Designing a minibinder against RecO

The target is the DNA repair protein RecO from Desulfovibrionaceae, possibly a single domain of it.

Target sequence: MDFTEKALVLRTGRFREADLWVRFLSPSRGVITAFAFGGCRSRRRFCGCLDALNHVLVKVSSDKRRTYLCLDEGTLLNGPVRLRSDWGRTGVAANCIKFVEAMGVGPEGAADAYDLTCGMLELLETADVVPEIFPVLFRGRLAFDQGYRIDPVRCARCGMRLKDVAGVRFLPREGVFECSAHGGASGGGFMMSAETLDAVRFVQENPPLMWTDIPLSPEGWKQWGRAVDAFIQYHVGLVWDKGRFRRI

Starting binder, the first reference: RRRRRRRRRRRRRRRRRRRRRRRNDDVMEELEKLIEELKEAKKKAKKEGGDSDDSKEDIEELIALIILIIVENDNDDFQDALDELNEIADD

The predicted pose of the binder on its target:
């Protein structure tokens, strides 16, 4: 199996002087790893193009006799400039791509994850202000797209449109929204204002660059952020800790 | 629409099954086996003069598999395995 396509570099590593591996996000295959044994001695310019967050055109091959992918060529397409000079934005990008890796995106989810991640990078490269909540919005959106789909339009219990009810609750363990009229039948959960629900729908339906314009209070975003992280902990089993997502 | 929902549910279940198969104990056992195989392959290569294509391919295969497991599981429990791989690779 051989292919050539654009990919986003998530992480690279070297072992010994001449050997390297790269993990990248492929729009057709998801998160994959390829190896270049002796690759750093090649006249191909791997070392110059394989920094995290770069978009590269990669040529990858497999041999029937091997269980790993070989990185045959890599050409830099572009990479962030403003983002790399801003420590805060670099930290946000690192959090986001580490979640992409931890989710383990496969071929079926690859195109959506690639588009979302490119949108994240575009926002971090071009926006005047990055919302403080942005990394939580990113990982929520990714989780929902990758098979943990939520429905912010209708109550999971009665089917009423959530815009038509007096109060709404998100239940992270069930992964659903319900009318508050059901009396907290499951116990717990997070109360959702109408403004928060509008923001949640908007984030689900629009690319990251548009998330900077959402009118929601800091308190609303904080509450939704806690709800998203509770959801991810329960359904995905990941928690952000000491610079990485840990499996729990 | 029903097919998209079914595919997303199947993807979620598939990922949960993969994580269950990759529990720390099972993953550590696989790492230990692969590291021992790497040590044996390097010993064999050293005895046989070192640089045959088959011997080199075997070593590269084992290194790649070990690295794939470590990077997929980004976990402090596998630090000893990474340290051991680096020692073996330096030889």
């Amino acid at each position: 199996m051989d292919f050539t396509e654009k990919a986003l570099v998530l992480r690279t590593g070297r072992f010994r002087e001449a050997d390297l591996w790269v993990r990248f996000l492929s729009p057709s295959r998801g998160v994959i790893t390829a190896f270049a044994f002796g690759g750093c001695r090649s006249r191909r310019r791997f070392c110059g193009c394989l920094d995290a967050l770069n978009h590269v055109l990669v040529k990858v091959s497999s041999d029937k006799r091997r269980t790993y992918l070989c990185l045959d060529e890599g050409t830099l397409l572009n990479g962030p400039v403003r983002l790399r000079s801003d420590w805060g934005r670099t930290g946000v990008a690192a959090n986001c791509i580490k979640f992409v890796e931890a989710m383990g995106v496969g071929p079926e989810g690859a195109a959506d994850a690639y588009d979302l991640t490119c949108g994240m990078l575009e926002l971090l490269e071009t926006a005047d202000v990055v919302p403080e909540i942005f990394p939580v919005l990113f990982r929520g959106r990714l989780a929902f797209d990758q098979g943990y789909r939520i429905d912010p339009v209708r109550c999971a219990r009665c089917g009423m449109r959530l815009k038509d009810v007096a109060g709404v609750r998100f239940l992270p363990r069930e992964g659903v929204f319900e009318c508050s009229a059901h009396g907290g039948a499951s116990g717990g959960g997070f109360m959702m204002s109408a403004e928060t629900l509008d923001a949640v729908r908007f984030v689900q339906e629009n690319p990251p660059l548009m998330w900077t314009d959402i009118p929601l209070s800091p308190e609303g975003w904080k509450q939704w952020g806690r709800a998203v992280d509770a959801f991810i902990q329960y359904h995905v089993g990941l928690v952000w800790d000491k610079g990485r997502f840990r499996r729990i | 629409r029903r097919r998209r929902r079914r595919r997303r549910r199947r993807r979620r279940r598939r990922r949960r099954r993969r994580r269950r198969r990759r529990r720390n104990d099972d993953v550590m056992e696989e790492l230990e086996k692969l590291i021992e195989e790497l040590k044996e392959a390097k010993k064999k290569a050293k005895k046989e003069g070192g640089d045959s294509d088959d011997s080199k391919e075997d070593i590269e295969e084992l290194i790649a598999l070990i690295i794939l497991i470590i990077v997929e599981n980004d976990n402090d429990d596998f630090q000893d395995a990474l340290d051991e791989l680096n020692e073996i690779a330096d030889d």

All structures and binding outcomes here come from computer predictions, not from measurements.

What happens when the binder takes R8Y, E60A, I67L and L68M? Predicted affinity holds steady, and the reference stays. In the binder's third helix, L67 still rests on target F15 and F35, trading W21 for F37, while M68 keeps F35 but leaves T33. A60 only grazes target F37, and position 8 makes no lasting contact. As the pose shifts, binder D58 and E61 form salt bridges with target R65, which may offset the lost packing.

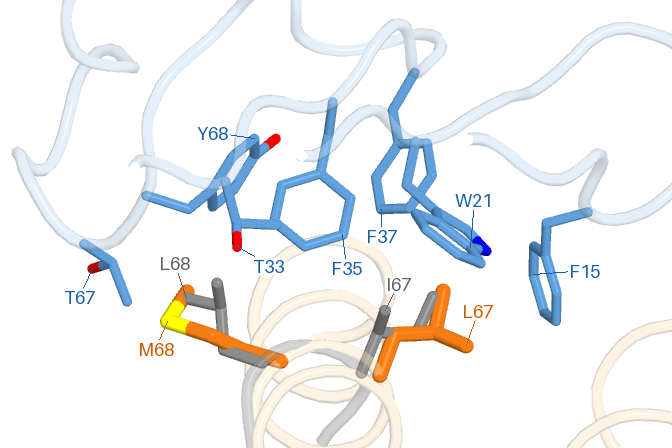
I67L and L68M near target F15, W21, F35 and F37, with old side chains gray, new ones orange and target residues blue. Dashes in these pictures mark polar contacts in a single prediction; some don't hold up in repeat predictions, and the text doesn't count them.

How does the pair L65M and L68Q fare? It is predicted to be harmless, but is not kept. M65 brushes target T67 just as the leucine did. Polar Q68 gives up the packing against target T33 and F35, so a hydrophobic side chain seems dispensable there.

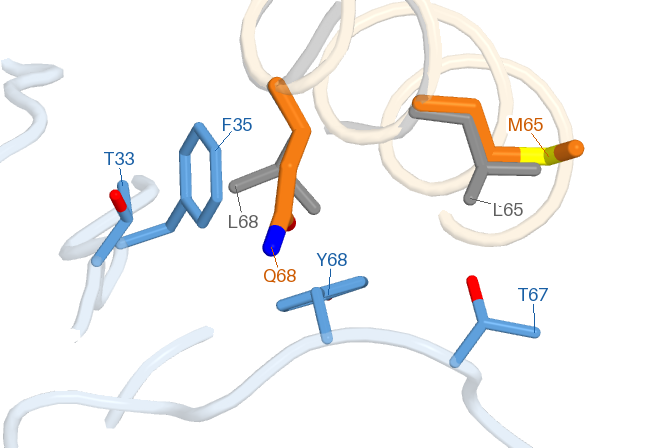
L68Q and L65M with target T33, F35, T67 and Y68.

What do R11S, R16H, E61K and D76G do together? Predicted affinity is about the same, leaving the reference in place. K61 loses the glutamate's hydrogen bonds to target T67, and G76 loses a salt bridge with target R244. Binder positions 11 and 16 contribute little before or after. New salt bridges in the shifted pose, from binder E57 to target R65 and binder D74 to target R11, may compensate.

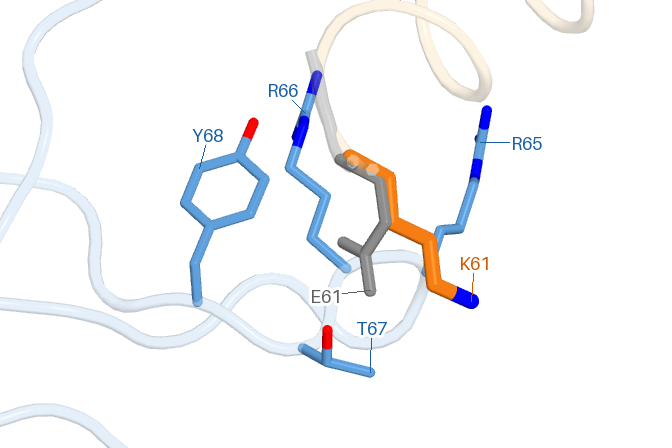
E61K with target R65, R66, T67 and Y68.

What comes of R12Y, R15D, R18Y and I67Y? This design is expected to be a weaker binder and is dropped. The three loop positions have no stable contact either way. Binder I67 lay against target F15, W21 and F35, but Y67 reaches only F15. The pose moves, and binder E60, E61 and I63 lose contacts too. Tyrosine may be too bulky for this aromatic patch, though the trial does not isolate it.

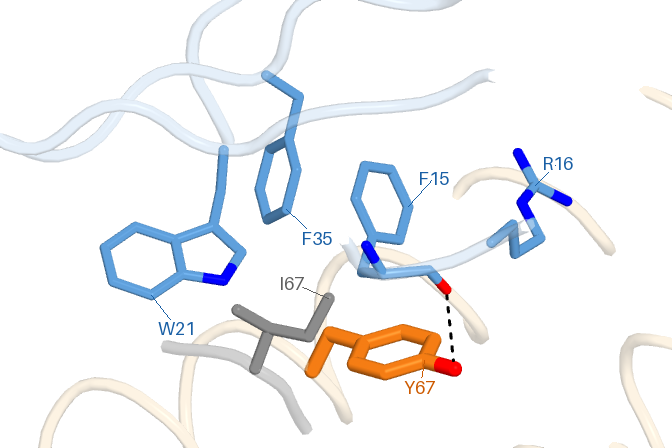
I67Y with target F15, R16, W21 and F35.

Does combining R7A with E72R matter? Predicted affinity hardly moves, so neither is retained. Binder position 7 stays clear of the target, and position 72 only skims target R23 with either charge. Binder E57 and D58 gain salt bridges around target K64 and R65, without evident benefit.

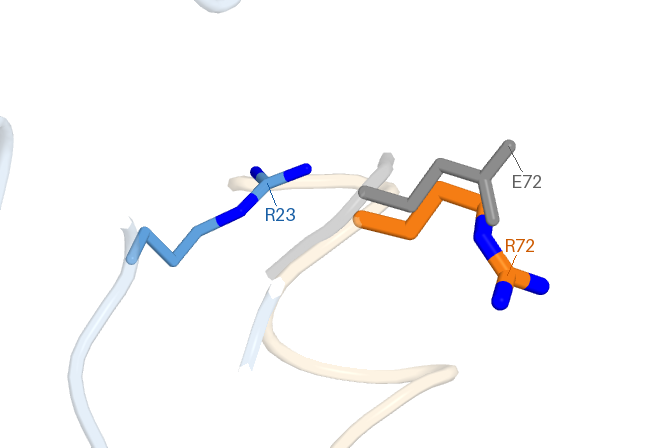
E72R beside target R23.

And R8S with E57D? These are predicted to be harmless, and the reference stands. Binder position 8 again has no lasting contact. In a shifted pose, the shorter D57 forms a salt bridge with target R66, which the glutamate only brushed. Exposed charge pairs compete with water, which may be why this one adds so little.

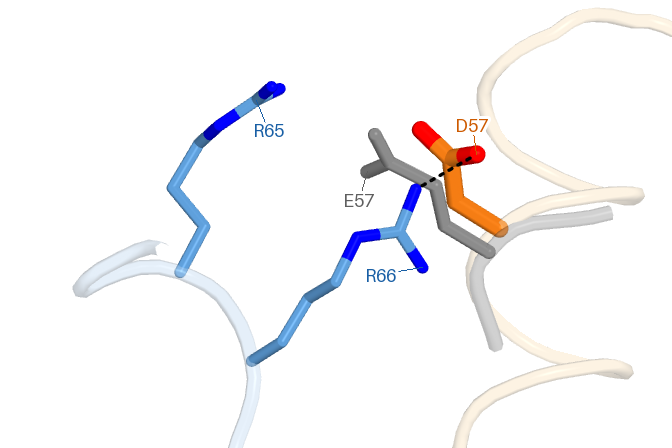
E57D with target R65 and R66.

What follows from R12K, E61F, A64G and A89Q? Predicted affinity falls, and the set is discarded. The complex cannot be modelled reliably, so only the old contacts offer clues. Binder E61 hydrogen-bonded to target T67, A64 sat against target F35 and Y68, and A89 touched target R16. Glycine removes a packing methyl group and tends to loosen helices, making A64G one plausible cause.

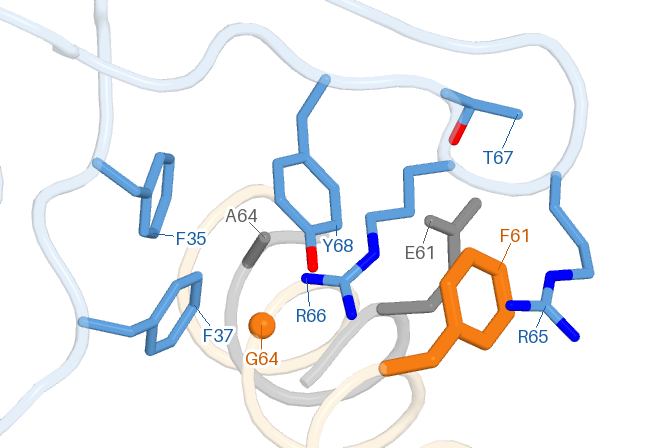
E61F and A64G with target F35, F37, T67 and Y68.

What is the effect of E60N with D74N? The design is expected to be a stronger binder and becomes the reference. Both mutations replace an acid with a neutral amide. N60, in the third helix, keeps the packing on target F37 and adds a hydrogen bond to target R16. N74, in the following loop, exchanges its salt bridge with target R244 for a backbone hydrogen bond. The pose adjusts, pairing binder D58 and E61 with target R65. Which mutation matters more is unresolved.

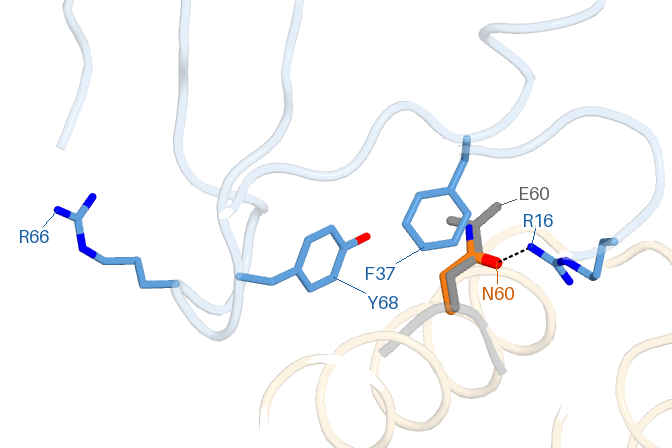
E60N with target R16, F37, R66 and Y68.

How does the new reference respond to R16Y, N60F, I67L and E72Q? Predicted affinity falls sharply, and all four are rejected. Binder Y16 gains contacts with target M103 and Q146, but F60 leaves target F37 and R16 for G38 and G39. L67 again trades target W21 for F37, Q72 barely reaches target R23, and the salt bridges to target R65 disappear. Since I67L was tolerated earlier, the large ring at position 60 is a likelier suspect.

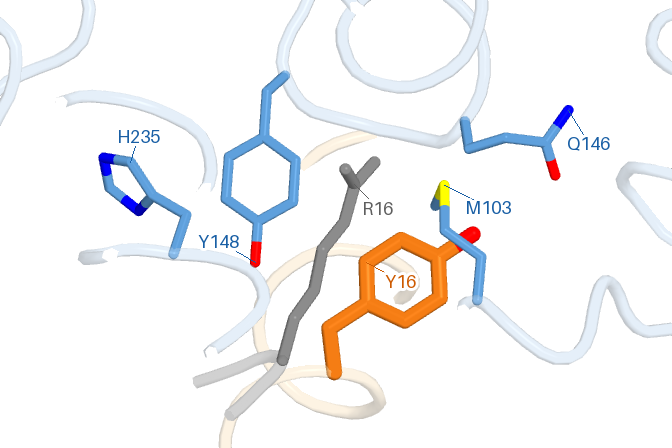
R16Y with target M103, Q146, Y148 and H235, the old binder overlaid on the new pose.

What about N60W, V71Q, N74L and N86L? They are predicted to be very harmful and are dropped. No trustworthy pose emerges. In the reference, binder N60 and N74 supply hydrogen bonds, V71 nestles against target W21 and R23, and N86 only grazes target F15. Crowding at 60 or added polarity at 71 could be responsible, but the effects cannot be separated.

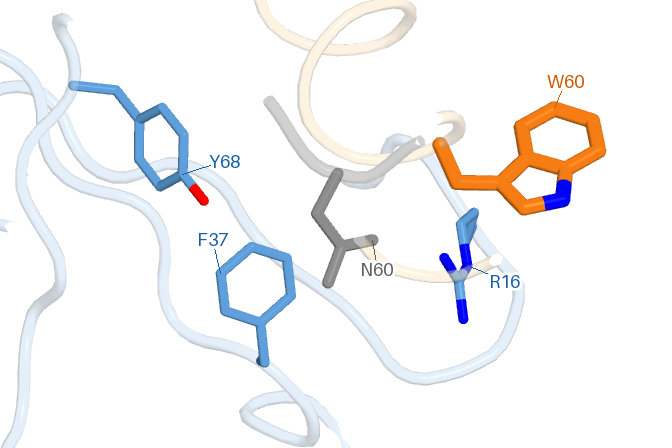
N60W with target R16, F37 and Y68.

Do E40K and D54E change anything? Predicted affinity stays level, and the reference is unchanged. Position 40, in the binder's second helix, has no stable contact, and the longer E54 just brushes target R65. Binder D76 loses a salt bridge with target R246 at no apparent cost.

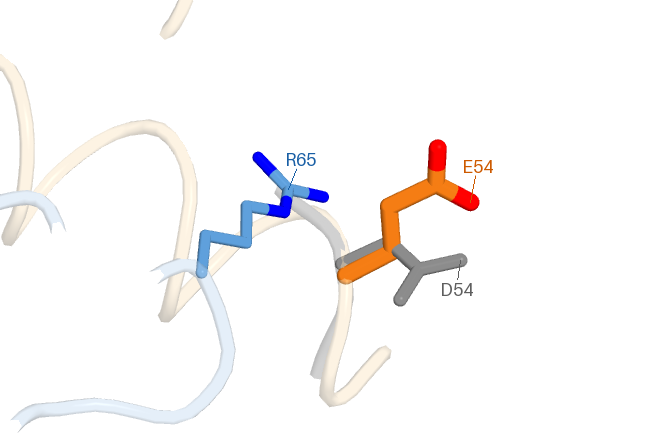
D54E beside target R65.

Where do I67Q and D76A lead? The design is expected to be a much weaker binder and is set aside. Its pose is too uncertain to read. The mutations remove binder I67's hydrophobic fit against target F15, W21 and F35, and D76's salt bridges with target R244 and R246. Glycine was tolerated at 76, so a polar amide on the aromatic patch is the more likely problem.

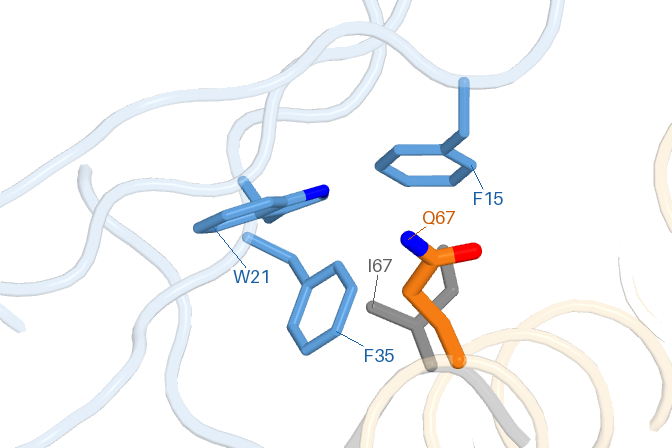
I67Q with target F15, W21 and F35.

How do R13L and Q79E perform? They are predicted to be harmless and are not adopted. Neither binder position, 13 in the arginine-rich loop or 79 in the fourth helix, holds a contact before or after. Binder N74 gains a hydrogen bond to the backbone of target F245, with no clear payoff.

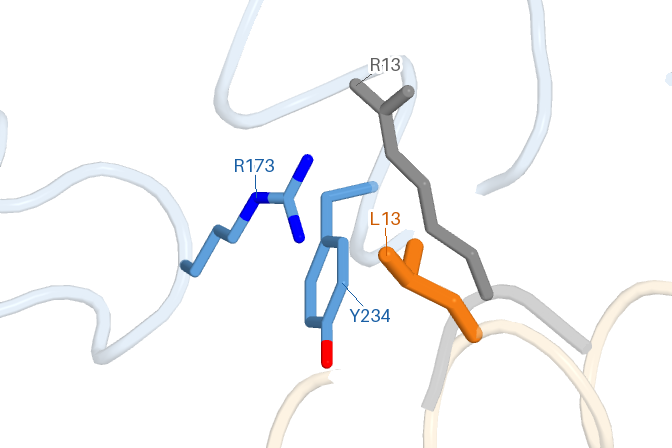
R13L with target R173 and Y234, the old binder overlaid on the new pose.

What results from R7L, R9G, R13L and E61R? Predicted affinity rises, and this design becomes the reference. The pose shifts so that binder L13 lies against target E108, G109 and Q146 and makes a backbone hydrogen bond with target R149. Nearby, binder R16 bonds to the backbone of target M103. G9 ends a like-charge contact with target R173, while L7 touches nothing consistently.

R61 keeps its packing on target T67 but now faces target R65 with the same charge, and binder N60 and D76 lose their polar contacts. The newly seated loop seems to outweigh these costs. R13L did not seat it in the previous trial, so the accompanying mutations probably matter, perhaps through glycine's flexibility or reduced repulsion.

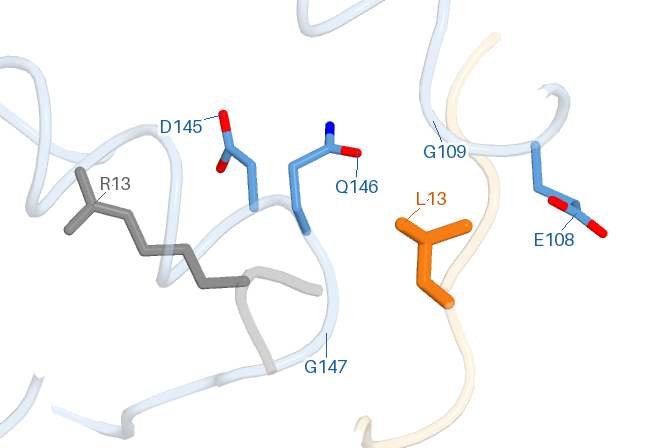
R13L with target E108, G109, D145, Q146 and G147, the old binder overlaid on the new pose.

What do R15K, R19Q, N60S and N75I bring? Predicted affinity falls steeply, so the reference stays. Binder R15 packed against target Y148 and bonded to the backbone of R149, and binder R19 lay along target R247; neither replacement holds a contact. S60 scarcely meets target F37, and I75 loses a marginal touch on target R244. The loop rearranges, suggesting that positive charge alone cannot replace arginine's flat, hydrogen-bonding tip at 15, though other mutations may share the blame.

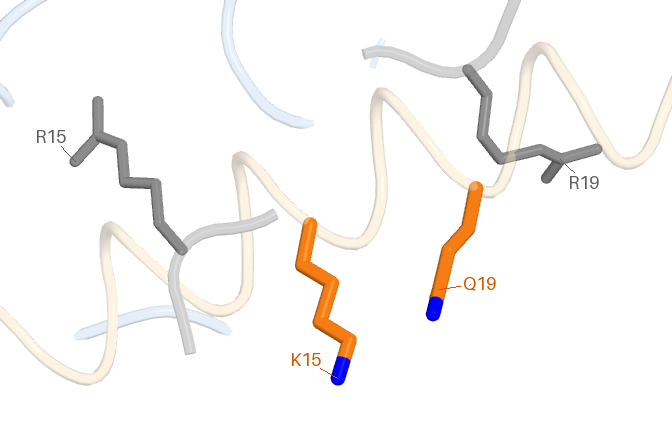
R19Q and R15K, the old binder overlaid on the new pose, with no target residue near enough to draw.

How does R23E combined with D58E turn out? The pair is predicted to be harmful and is not kept. Binder position 23 has no lasting contact, and E58 preserves the salt bridge with target R65, so the local contacts do not explain the result. The pose does shift, taking binder R12 off target R149 and binder L13 off target E108.

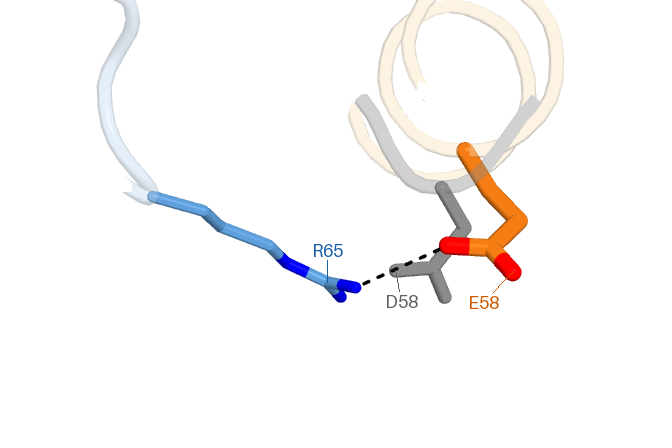
D58E beside target R65.

What happens with L13E, R16F, E72D and N75Q? The design is expected to be a weaker binder and is discarded. E13 loses all of the leucine's contacts, possibly repelled by target E108. F16 still packs on target Y148, but lacks the arginine's hydrogen bonds to the backbone of target M103, G104, Q146 and G147. Binder R19 takes over some of these, apparently not enough. D72 keeps the salt bridge with target R23, and position 75 remains marginal.

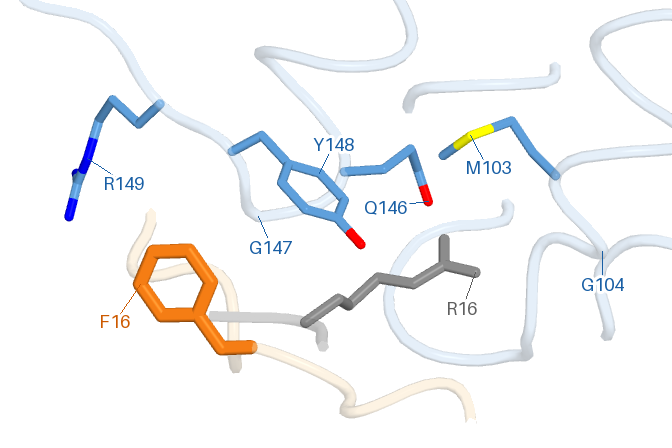
R16F with target M103, G104, Q146, G147, Y148 and R149.

And what of R5I, R15L, A89Q and D90E? Predicted affinity falls, and the reference holds. L15 loses the arginine's grip on target Y148 and R149, and binder R16 slips from target M103 and Y148. Near the binder's C-terminus, Q89 gains packing on target F15 and R16, but E90 loses the aspartate's salt bridge with target R16 and hydrogen bond to the backbone of target E17. Position 5 stays uninvolved. The losses at 15 and 90 could each contribute.

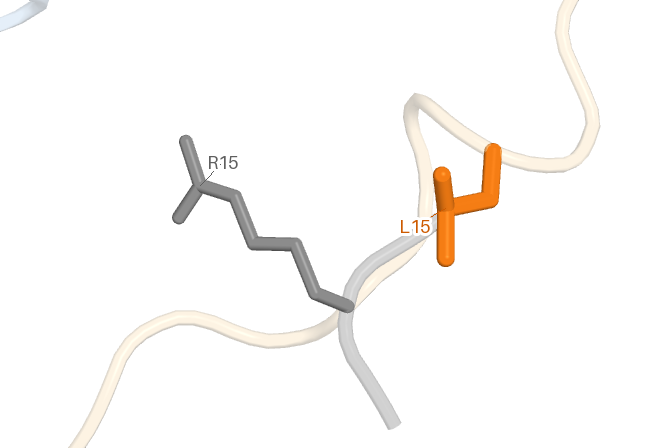
R15L, the old binder overlaid on the new pose, with no target residue near enough to draw.

The best design overall carries E60N and D74N, plus R7L, R9G, R13L and E61R. Its interface is modelled with confidence, and it is expected to be a much stronger binder than the start.

Final sequence: RRRRRRLRGRRRLRRRRRRRRRRNDDVMEELEKLIEELKEAKKKAKKEGGDSDDSKEDINRLIALIILIIVENNNDDFQDALDELNEIADD

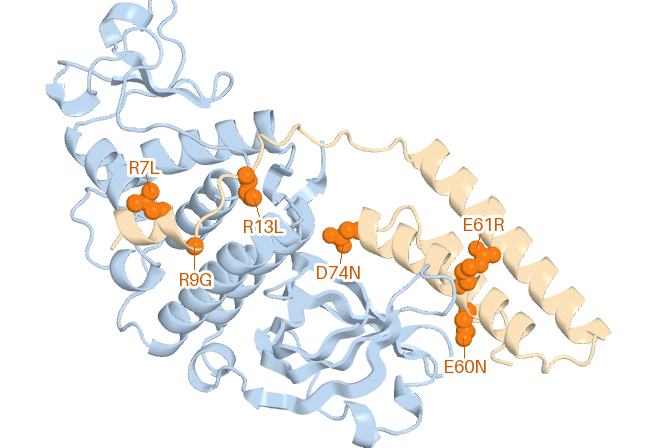
The final complex, with the target pale blue, the binder pale orange and side chains that differ from the start as orange spheres.

So what does RecO want from a binder? The predictions favor a helix with compact hydrophobic side chains against target F15, W21, F35, F37 and Y68: binder I63, A64, I67 and V71. Leucine can be tolerated at 67, whereas designs with tyrosine or glutamine there lose predicted affinity. Positions 65 and 68 are more forgiving. Asparagines at 60 and 74 are favored as a pair, and designs with a large aromatic or serine at 60 fare badly.

They also favor a second foothold, the binder loop lying along target M103 to G109 and D145 to R149. It uses leucine at 13 and arginines at 15 and 16, which combine packing with hydrogen bonds to the target backbone. Binder D90 adds a short acidic side chain against target R16.

Because every trial combines mutations, these preferences are inferences. They argue against polarity at 67, glycine at 64, bulk at 60 and replacing the seated loop's contact residues, and suggest that extra surface salt bridges alone do little for predicted affinity.